# Recognition of a fungal SCP2 domain by a helical minibinder

The target is an SCP2 domain-containing protein from Agaricomycotina, possibly shown here as just one of its domains.

Target sequence: MSDLTREGFNSSLYLAALGDLLANFSETEREKEVKKTKGIFQFTITNKDKQEESWTIDLKKDGKVVHGPLEKPDIIISLTGDTFVELADNKLDPQKAYLSGKIKTKGNLMLALKLKAVLSMAKAKVQAKL

The site consists of helical residues Q95, K96, Y98, L99, S100, L109, M110, A112 and L113, with loop residues D93, G101, G107 and N108. A 74-residue minibinder meets it through helices 1 and 2.

Starting binder: DEVEEFVESYIEAAEELIDEARRNGNRRLLLFVARRFYILLAAVIEADDDEDSEIVKLARKIMKALRKLIKRLQ

The two are predicted to dock like this:
């Protein structure tokens, strides 16, 4: 059982929720999301204390979330925890985040189009806990 | 297609940010957005081998306008 939550990173609640959601999918449901996305997203998140941690969403092979980087992400997205939460809550479009400099990206920028769909899965789970 | 949707979504986002930056007199944001969008469109052209593609032609037109804007703002 993975512990994806980290103290000082409000964004990790969303990443843990997504990880739990994916872990509870049937094999068919997980394969559907993997086929739809076909991407490994690494998020490098900086908190208010300037501490930096990474989580990786694997929607290319395994359909899971891990704490830390993977060896070959398709895109690396660097942002603050507050910006991550805005994206996951659909309060900031990924396109505006990129263009305004709220996120920095390296890798396959076409995968950024899929961020809204990927993070929306986490929003539903987090909102259900409130 | 996916590339067309990609470009169109960023056009919409760029227009909104540029309008906001102009309304607020935010020259720094305006220049930053223009440069970021230019880089993104250049990547689209590099990834698409078809010089006759309608989306490549559109990207080139937008890049030309962005270059003029960047020059004016520098």
């Amino acid at each position: 059982m993975s512990d994806l939550t980290r103290e000082g990173f409000n964004s990790s609640l969303y990443l843990a929720a997504l990880g739990d959601l994916l872990a509870n999918f049937s094999e068919t449901e997980r394969e559907k999301e993997v086929k739809k996305t076909k991407g490994i997203f690494q998020f490098t998140i900086t908190n208010k204390d300037k501490q930096e941690e990474s989580w990786t969403i694997d929607l290319k092979k395994d359909g899971k979330v891990v704490h830390g980087p993977l060896e070959k992400p398709d895109i690396i997205i660097s942002l603050t925890g507050d910006t991550f939460v805005e994206l996951a809550d659909n309060k900031l479009d990924p396109q505006k985040a990129y263009l305004s400099g709220k996120i920095k990206t390296k890798g396959n920028l076409m995968l950024a189009l899929k961020l809204k769909a990927v993070l929306s899965m986490a929003k539903a789970k987090v909102q259900a806990k409130l | 297609d996916e590339v067309e949707e990609f470009v169109e979504s960023y056009i919409e986002a760029a227009e909104e940010l540029i309008d906001e930056a102009r309304r607020n007199g935010n020259r720094r944001l305006l220049l930053f957005v223009a440069r970021r969008f230019y880089i993104l469109l250049a990547a689209v052209i590099e990834a698409d081998d078809d010089e006759d593609s309608e989306i490549v032609k559109l990207a080139r037109k937008i890049m030309k306008a962005l270059r003029k804007l960047i020059k004016r703002l520098q």

All structures and effects described here are model predictions, untested by experiment. Each mutant is built on, and compared with, the best design so far, the incumbent. Edits always refer to the binder.

1. F6W+Y10F+R36V. In helix 1, F6 lies against target L109, M110 and L113, and Y10 against Q95, Y98 and L99. In helix 2, R36 rests on target Y98 and L99 and hydrogen-bonds to the backbone of Y98 and I103. The mutant ranks far lower, with no reliable binding geometry. Valine cannot make arginine's side-chain hydrogen bonds, but either aromatic edit may share the blame.

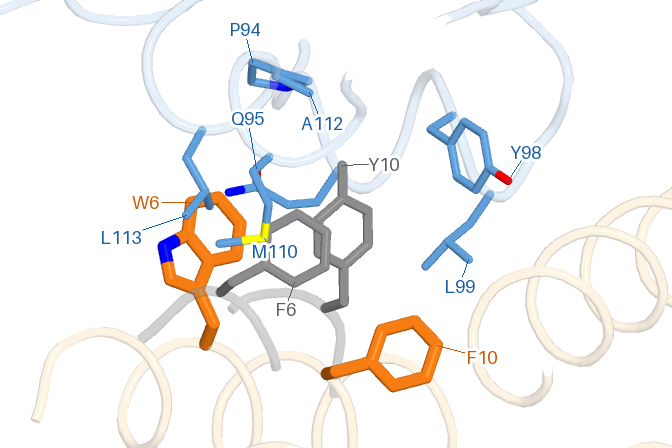
F6W and Y10F overlaid on the earlier pose near target Y98, L99 and M110, with old side chains gray, new ones orange and target residues blue. Here and below, any dashes link polar atoms that lie close in one sampled model; a bond that most other predictions lack is treated as absent in the text.

2. E2Y+A14I+L29R. E2 grazes target M110 and L113, A14 grazes L99, and L29 sits on S100. A large predicted loss follows, and the binder's placement becomes uncertain. Such sparse original contacts do not explain the result.

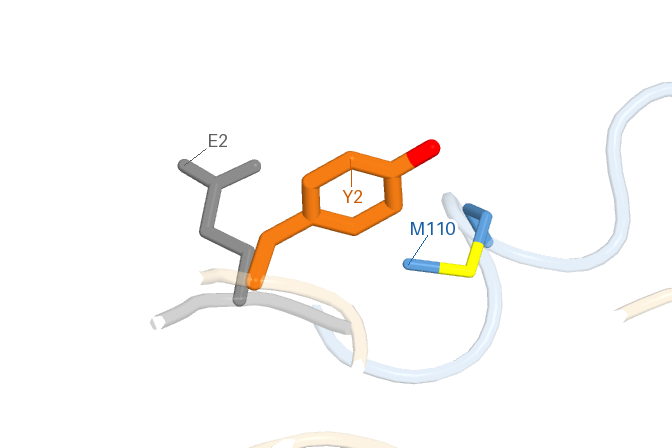
E2Y overlaid on the earlier pose beside target M110.

3. F6L+F32N+R36F. F6 covers the target's nonpolar L109–M110–L113 patch, F32 covers L99, S100 and G101, and R36 bonds to the backbone. The modelled interface deteriorates severely, leaving no dependable arrangement. Phenylalanine's ring donates no hydrogen bonds, a plausible cause, though not an isolated one.

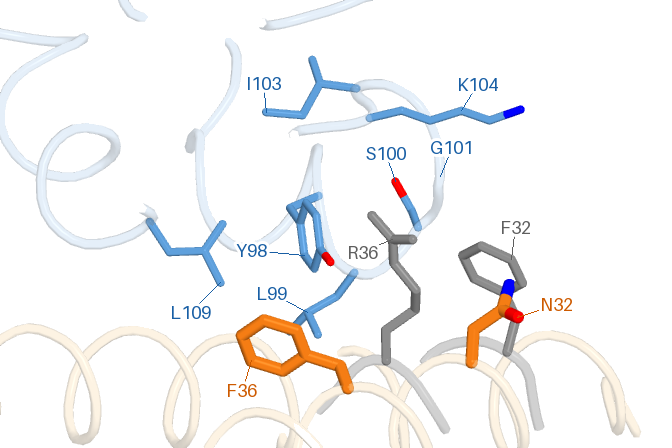
R36F and F32N near target Y98, L99, S100 and G101.

4. E2D+F32G+A43Q. E2 brushes target M110 and L113, F32 lies across L99 to G101, and A43 in helix 2 has no lasting contact. This mutant ranks higher and becomes the incumbent. D2 behaves like E2, G32 only skims target L99, and Q43 just reaches L109. R36 trades its bond to target I103 for one to the L99 backbone, adds a main-chain bond to Y98 and contacts G101. Removing the ring may let R36 settle closer, although the credit belongs to the set.

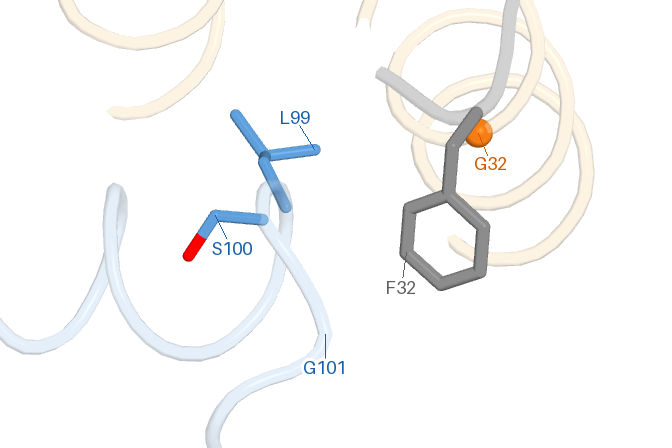
F32G beside target L99, S100 and G101.

5. Y10Q+R36Q+Q43M. Y10 spans target Q95, Y98 and L99, R36 grips the Y98–L99 backbone, and Q43 grazes L109. The result is a poorer predicted binder. M43 packs against target L109, but Q10 retains only Q95, Q36 loses the L99 bond and G101 contact, and binder L29 leaves S100. The shorter side chains at 10 and 36 probably give up more than methionine adds.

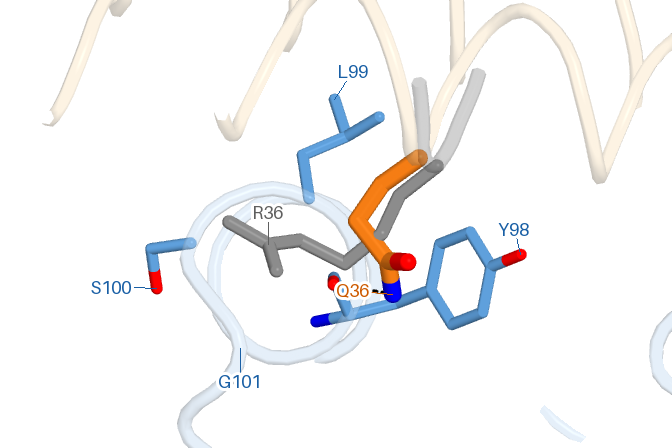
R36Q with target Y98, L99 and G101.

6. S9D+A14L+R36H. S9 hydrogen-bonds to target Q95, A14 skims L99, and R36 holds the neighboring backbone. The edits are predicted to destabilize the complex greatly, and no trustworthy pose emerges. Histidine can donate hydrogen bonds but may lack the reach required.

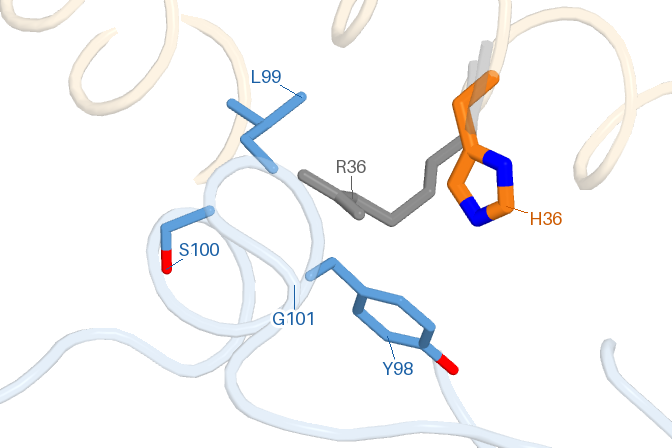
R36H near target Y98, L99 and G101.

7. E16R+L29E. E16 in helix 1 forms a salt bridge with target K96, while L29 rests on S100. The ranking is essentially unchanged, so the incumbent stays. R16 makes no persistent contact and E29 hardly meets S100. Both original interactions seem dispensable, perhaps because exposed side chains are comparably satisfied by water.

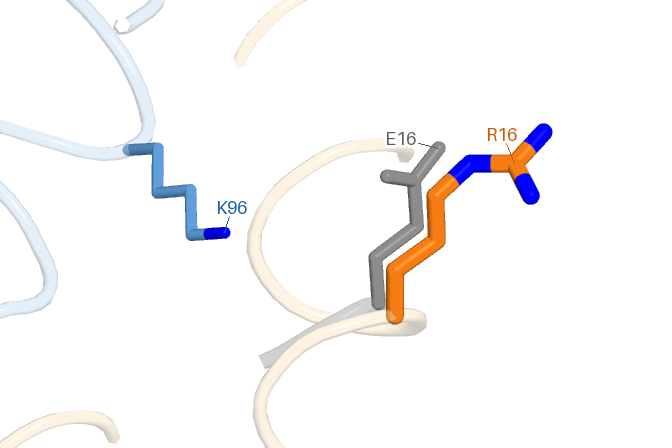
E16R and target K96.

8. D2E+Y10W+G32I. D2 brushes target M110 and L113, Y10 lies on Q95, Y98 and L99, and G32 skims L99. The predicted loss is large. E2 grazes target M110, W10 keeps tyrosine's partners, and I32 meets S100. R36 reverts from the L99 backbone to I103, and binder S9 no longer packs against Q95. Bulk at 32 may displace the arginine, but tryptophan could also shift helix 1.

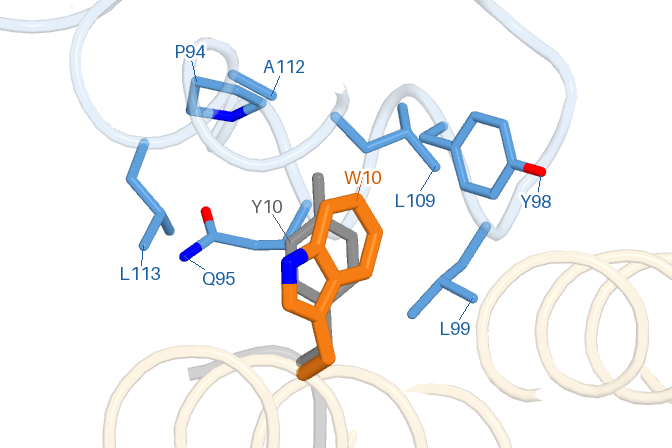
Y10W among target Q95, Y98, L99 and L109.

9. E5M+F6K+R36F. E5 in helix 1 grazes target L113, F6 covers the nonpolar patch, and R36 bonds to Y98 and L99. The mutant ranks much lower and cannot be placed with confidence. A charge against nonpolar side chains may compound the loss of arginine's hydrogen bonds.

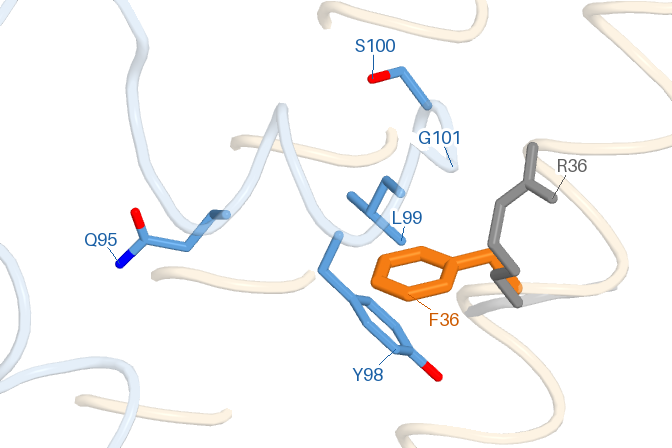
R36F overlaid on the earlier pose near target Q95, Y98 and L99.

10. E5K+E16L+R36F. E5 lies at the edge of target L113, E16 pairs with K96, and R36 engages the backbone. This is a far poorer predicted binder, without a settled orientation. Since E5 contributes little contact and mutant 7 tolerates losing the salt bridge, suspicion falls mainly on R36F.

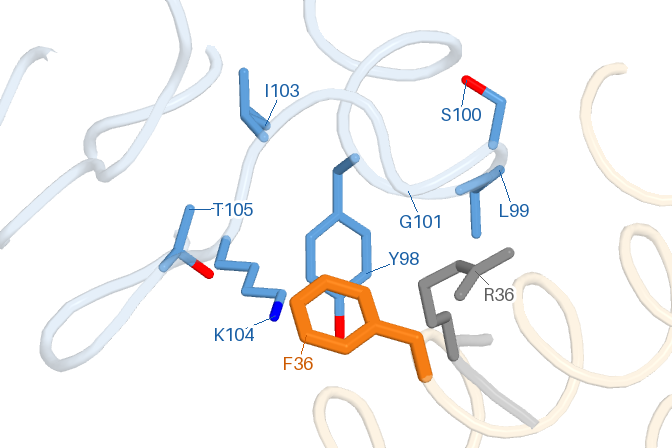
R36F overlaid on the earlier pose near target Y98, L99 and I103.

11. E5D+A14D+R36Y. E5 and A14 lightly touch target L113 and L99, respectively; R36 bonds to Y98 and L99. The modelled interface deteriorates sharply, with no credible pose. Tyrosine's hydroxyl is probably no substitute for a guanidinium group, and aspartate beside a leucine may add a desolvation cost.

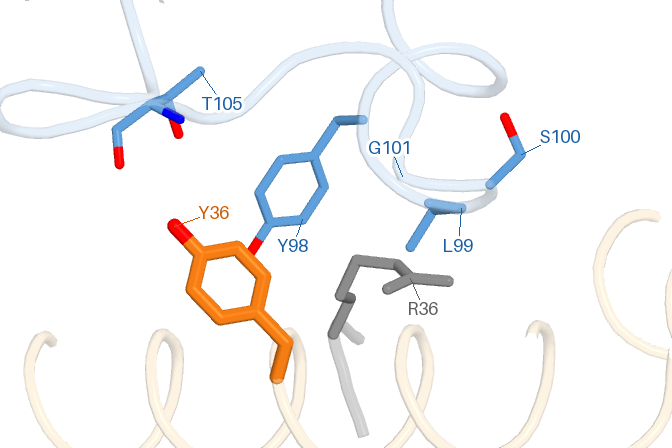
R36Y overlaid on the earlier pose near target Y98, L99 and G101.

12. F6A+I39T+L40A. F6 contacts target L109, M110 and L113; in helix 2, I39 grazes Y98 and L40 rests on Y98 and L109. The edits are predicted to stabilize the complex, and all are carried forward. A6 keeps target M110 and L113, while T39 and A40 only brush Y98 and L109. Binder Q43 now hydrogen-bonds to the backbone of target G107 and L109, and L17 packs against S100. The S9–Q95 bond and the Y10–Y98 and L29–S100 packing lapse. Smaller side chains plausibly let the target loop approach Q43, though no single edit can be credited.

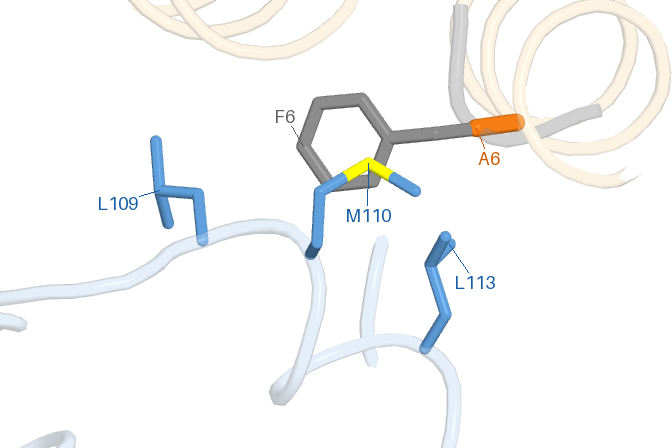
F6A facing target L109, M110 and L113.

13. A14W+L17P+G32W. A14 and G32 skim target L99, and L17 lies against K96, L99 and S100. The mutant ranks far below the incumbent, its position unresolved. Proline probably disrupts helix 1, while the tryptophans may crowd L99.

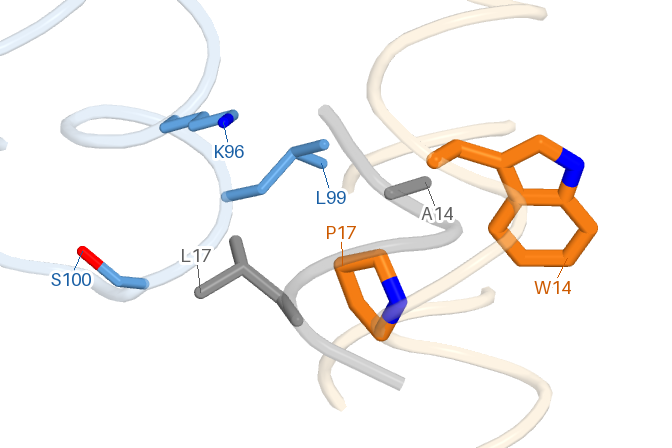
L17P and A14W near target K96, L99 and S100.

14. Y10I+R36Y. Y10 contacts target Q95 and L99, and R36 still binds the Y98–L99 backbone. A large predicted loss results, with no convincing pose. The remodelled interface apparently still depends on one or both of these long side chains.

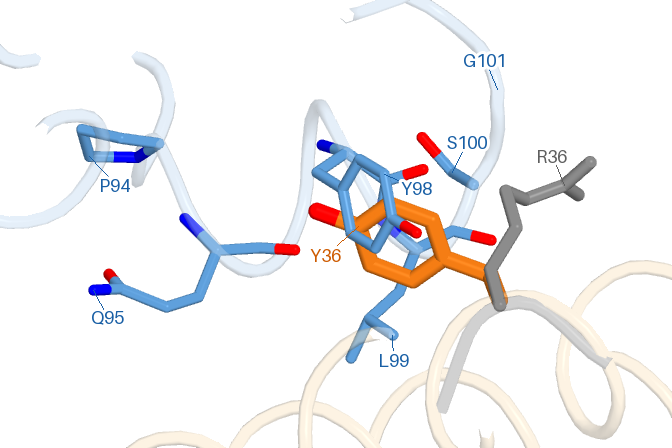
R36Y overlaid on the earlier pose near target Q95, Y98 and L99.

15. D2K+L29Q+T39V. D2 grazes target M110, L29 grazes S100, and T39 brushes Y98 and L109. The mutant ranks about level and is not retained. K2 approaches the like charge of target K114, Q29 loses contact, V39 mimics threonine, and binder F37 leans more firmly on L99. These marginal changes may be small or may cancel.

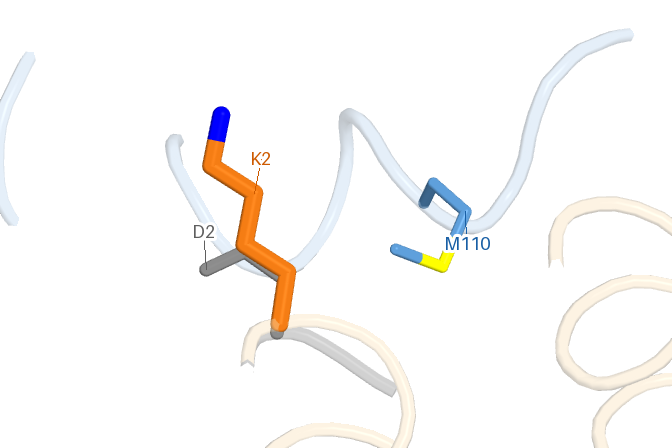
D2K beside target M110.

16. A6V+Y10W+L17D. A6 meets target M110 and L113, Y10 meets Q95 and L99, and L17 covers K96, L99 and S100. The modelled interface deteriorates. V6 keeps alanine's partners, W10 adds target Y98, L109 and L113, and binder S9 exchanges packing on Q95 for a hydrogen bond. However, D17 scarcely reaches leucine's former partners, and binder A13 leaves Q95 and K96. A bulkier ring and a lost nonpolar contact may together pry this stretch of helix 1 away.

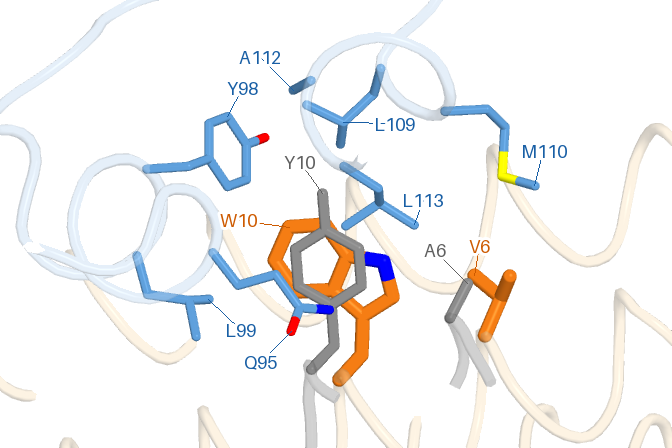
Y10W and A6V with target Y98, L109, M110 and L113.

17. N24R+F37L. N24 in helix 1 has no stable target contact, and F37 in helix 2 only grazes target L99. The outcome is a predicted gain, and both edits are kept. R24 stays clear of the target, while L37 packs against L99. Binder Y10 regains target Y98, and Q43 adds packing on N108. A better fit of leucine is the likelier explanation, though an indirect effect of R24 remains possible.

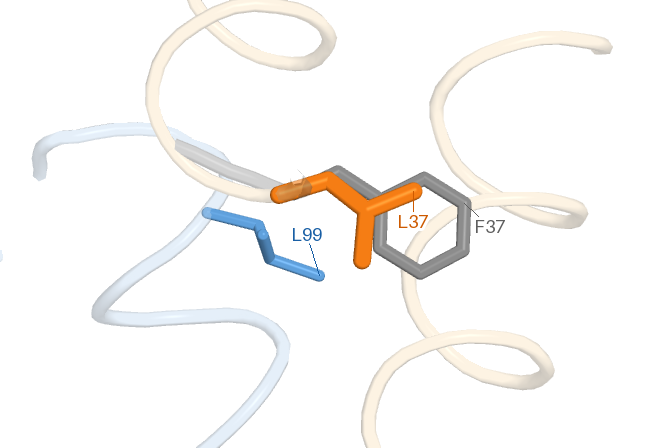
F37L against target L99.

Mutant 17 is the best design overall, carrying E2D+F6A+N24R+F32G+F37L+I39T+L40A+A43Q. It ranks far higher than the start, and its interface is modelled with confidence.

Final binder: DDVEEAVESYIEAAEELIDEARRRGNRRLLLGVARRLYTALAQVIEADDDEDSEIVKLARKIMKALRKLIKRLQ

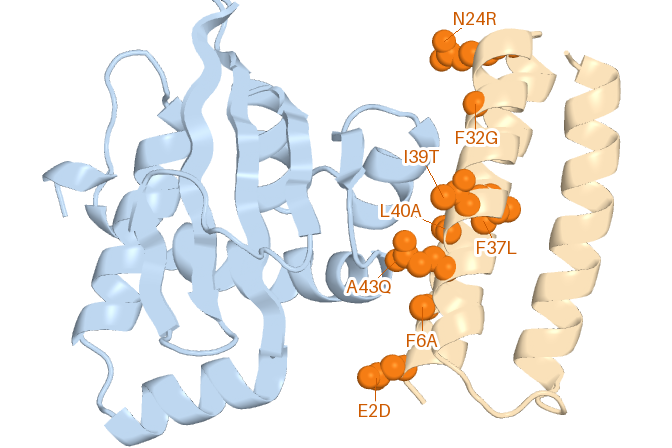
The final complex, with the target pale blue, the binder pale orange and side chains that differ from the start as orange spheres.

The predictions favor a binder that hydrogen-bonds to the target's backbone while fitting closely around Y98 and L99. Arginine at binder position 36 bonds to both residues; every mutant replacing it ranks lower, although always with other edits present. Glutamine at 43 bonds to target G107 and L109. Tyrosine at 10 packs against Q95, Y98 and L99 and, in the final model, bonds to the L109 backbone. Leucines at 17 and 37 enclose target L99, S9 and A13 lie against Q95, and V44 meets M110.

Around these, the models prefer small side chains: alanine at 6 and 40 and glycine at 32, each introduced as part of a set. Positions 16 and 29 look permissive, despite the salt bridge from E16 to target K96. The changes to avoid, on the same evidence, are replacing R36 or Y10, restoring bulk at 32, and putting proline or aspartate at 17.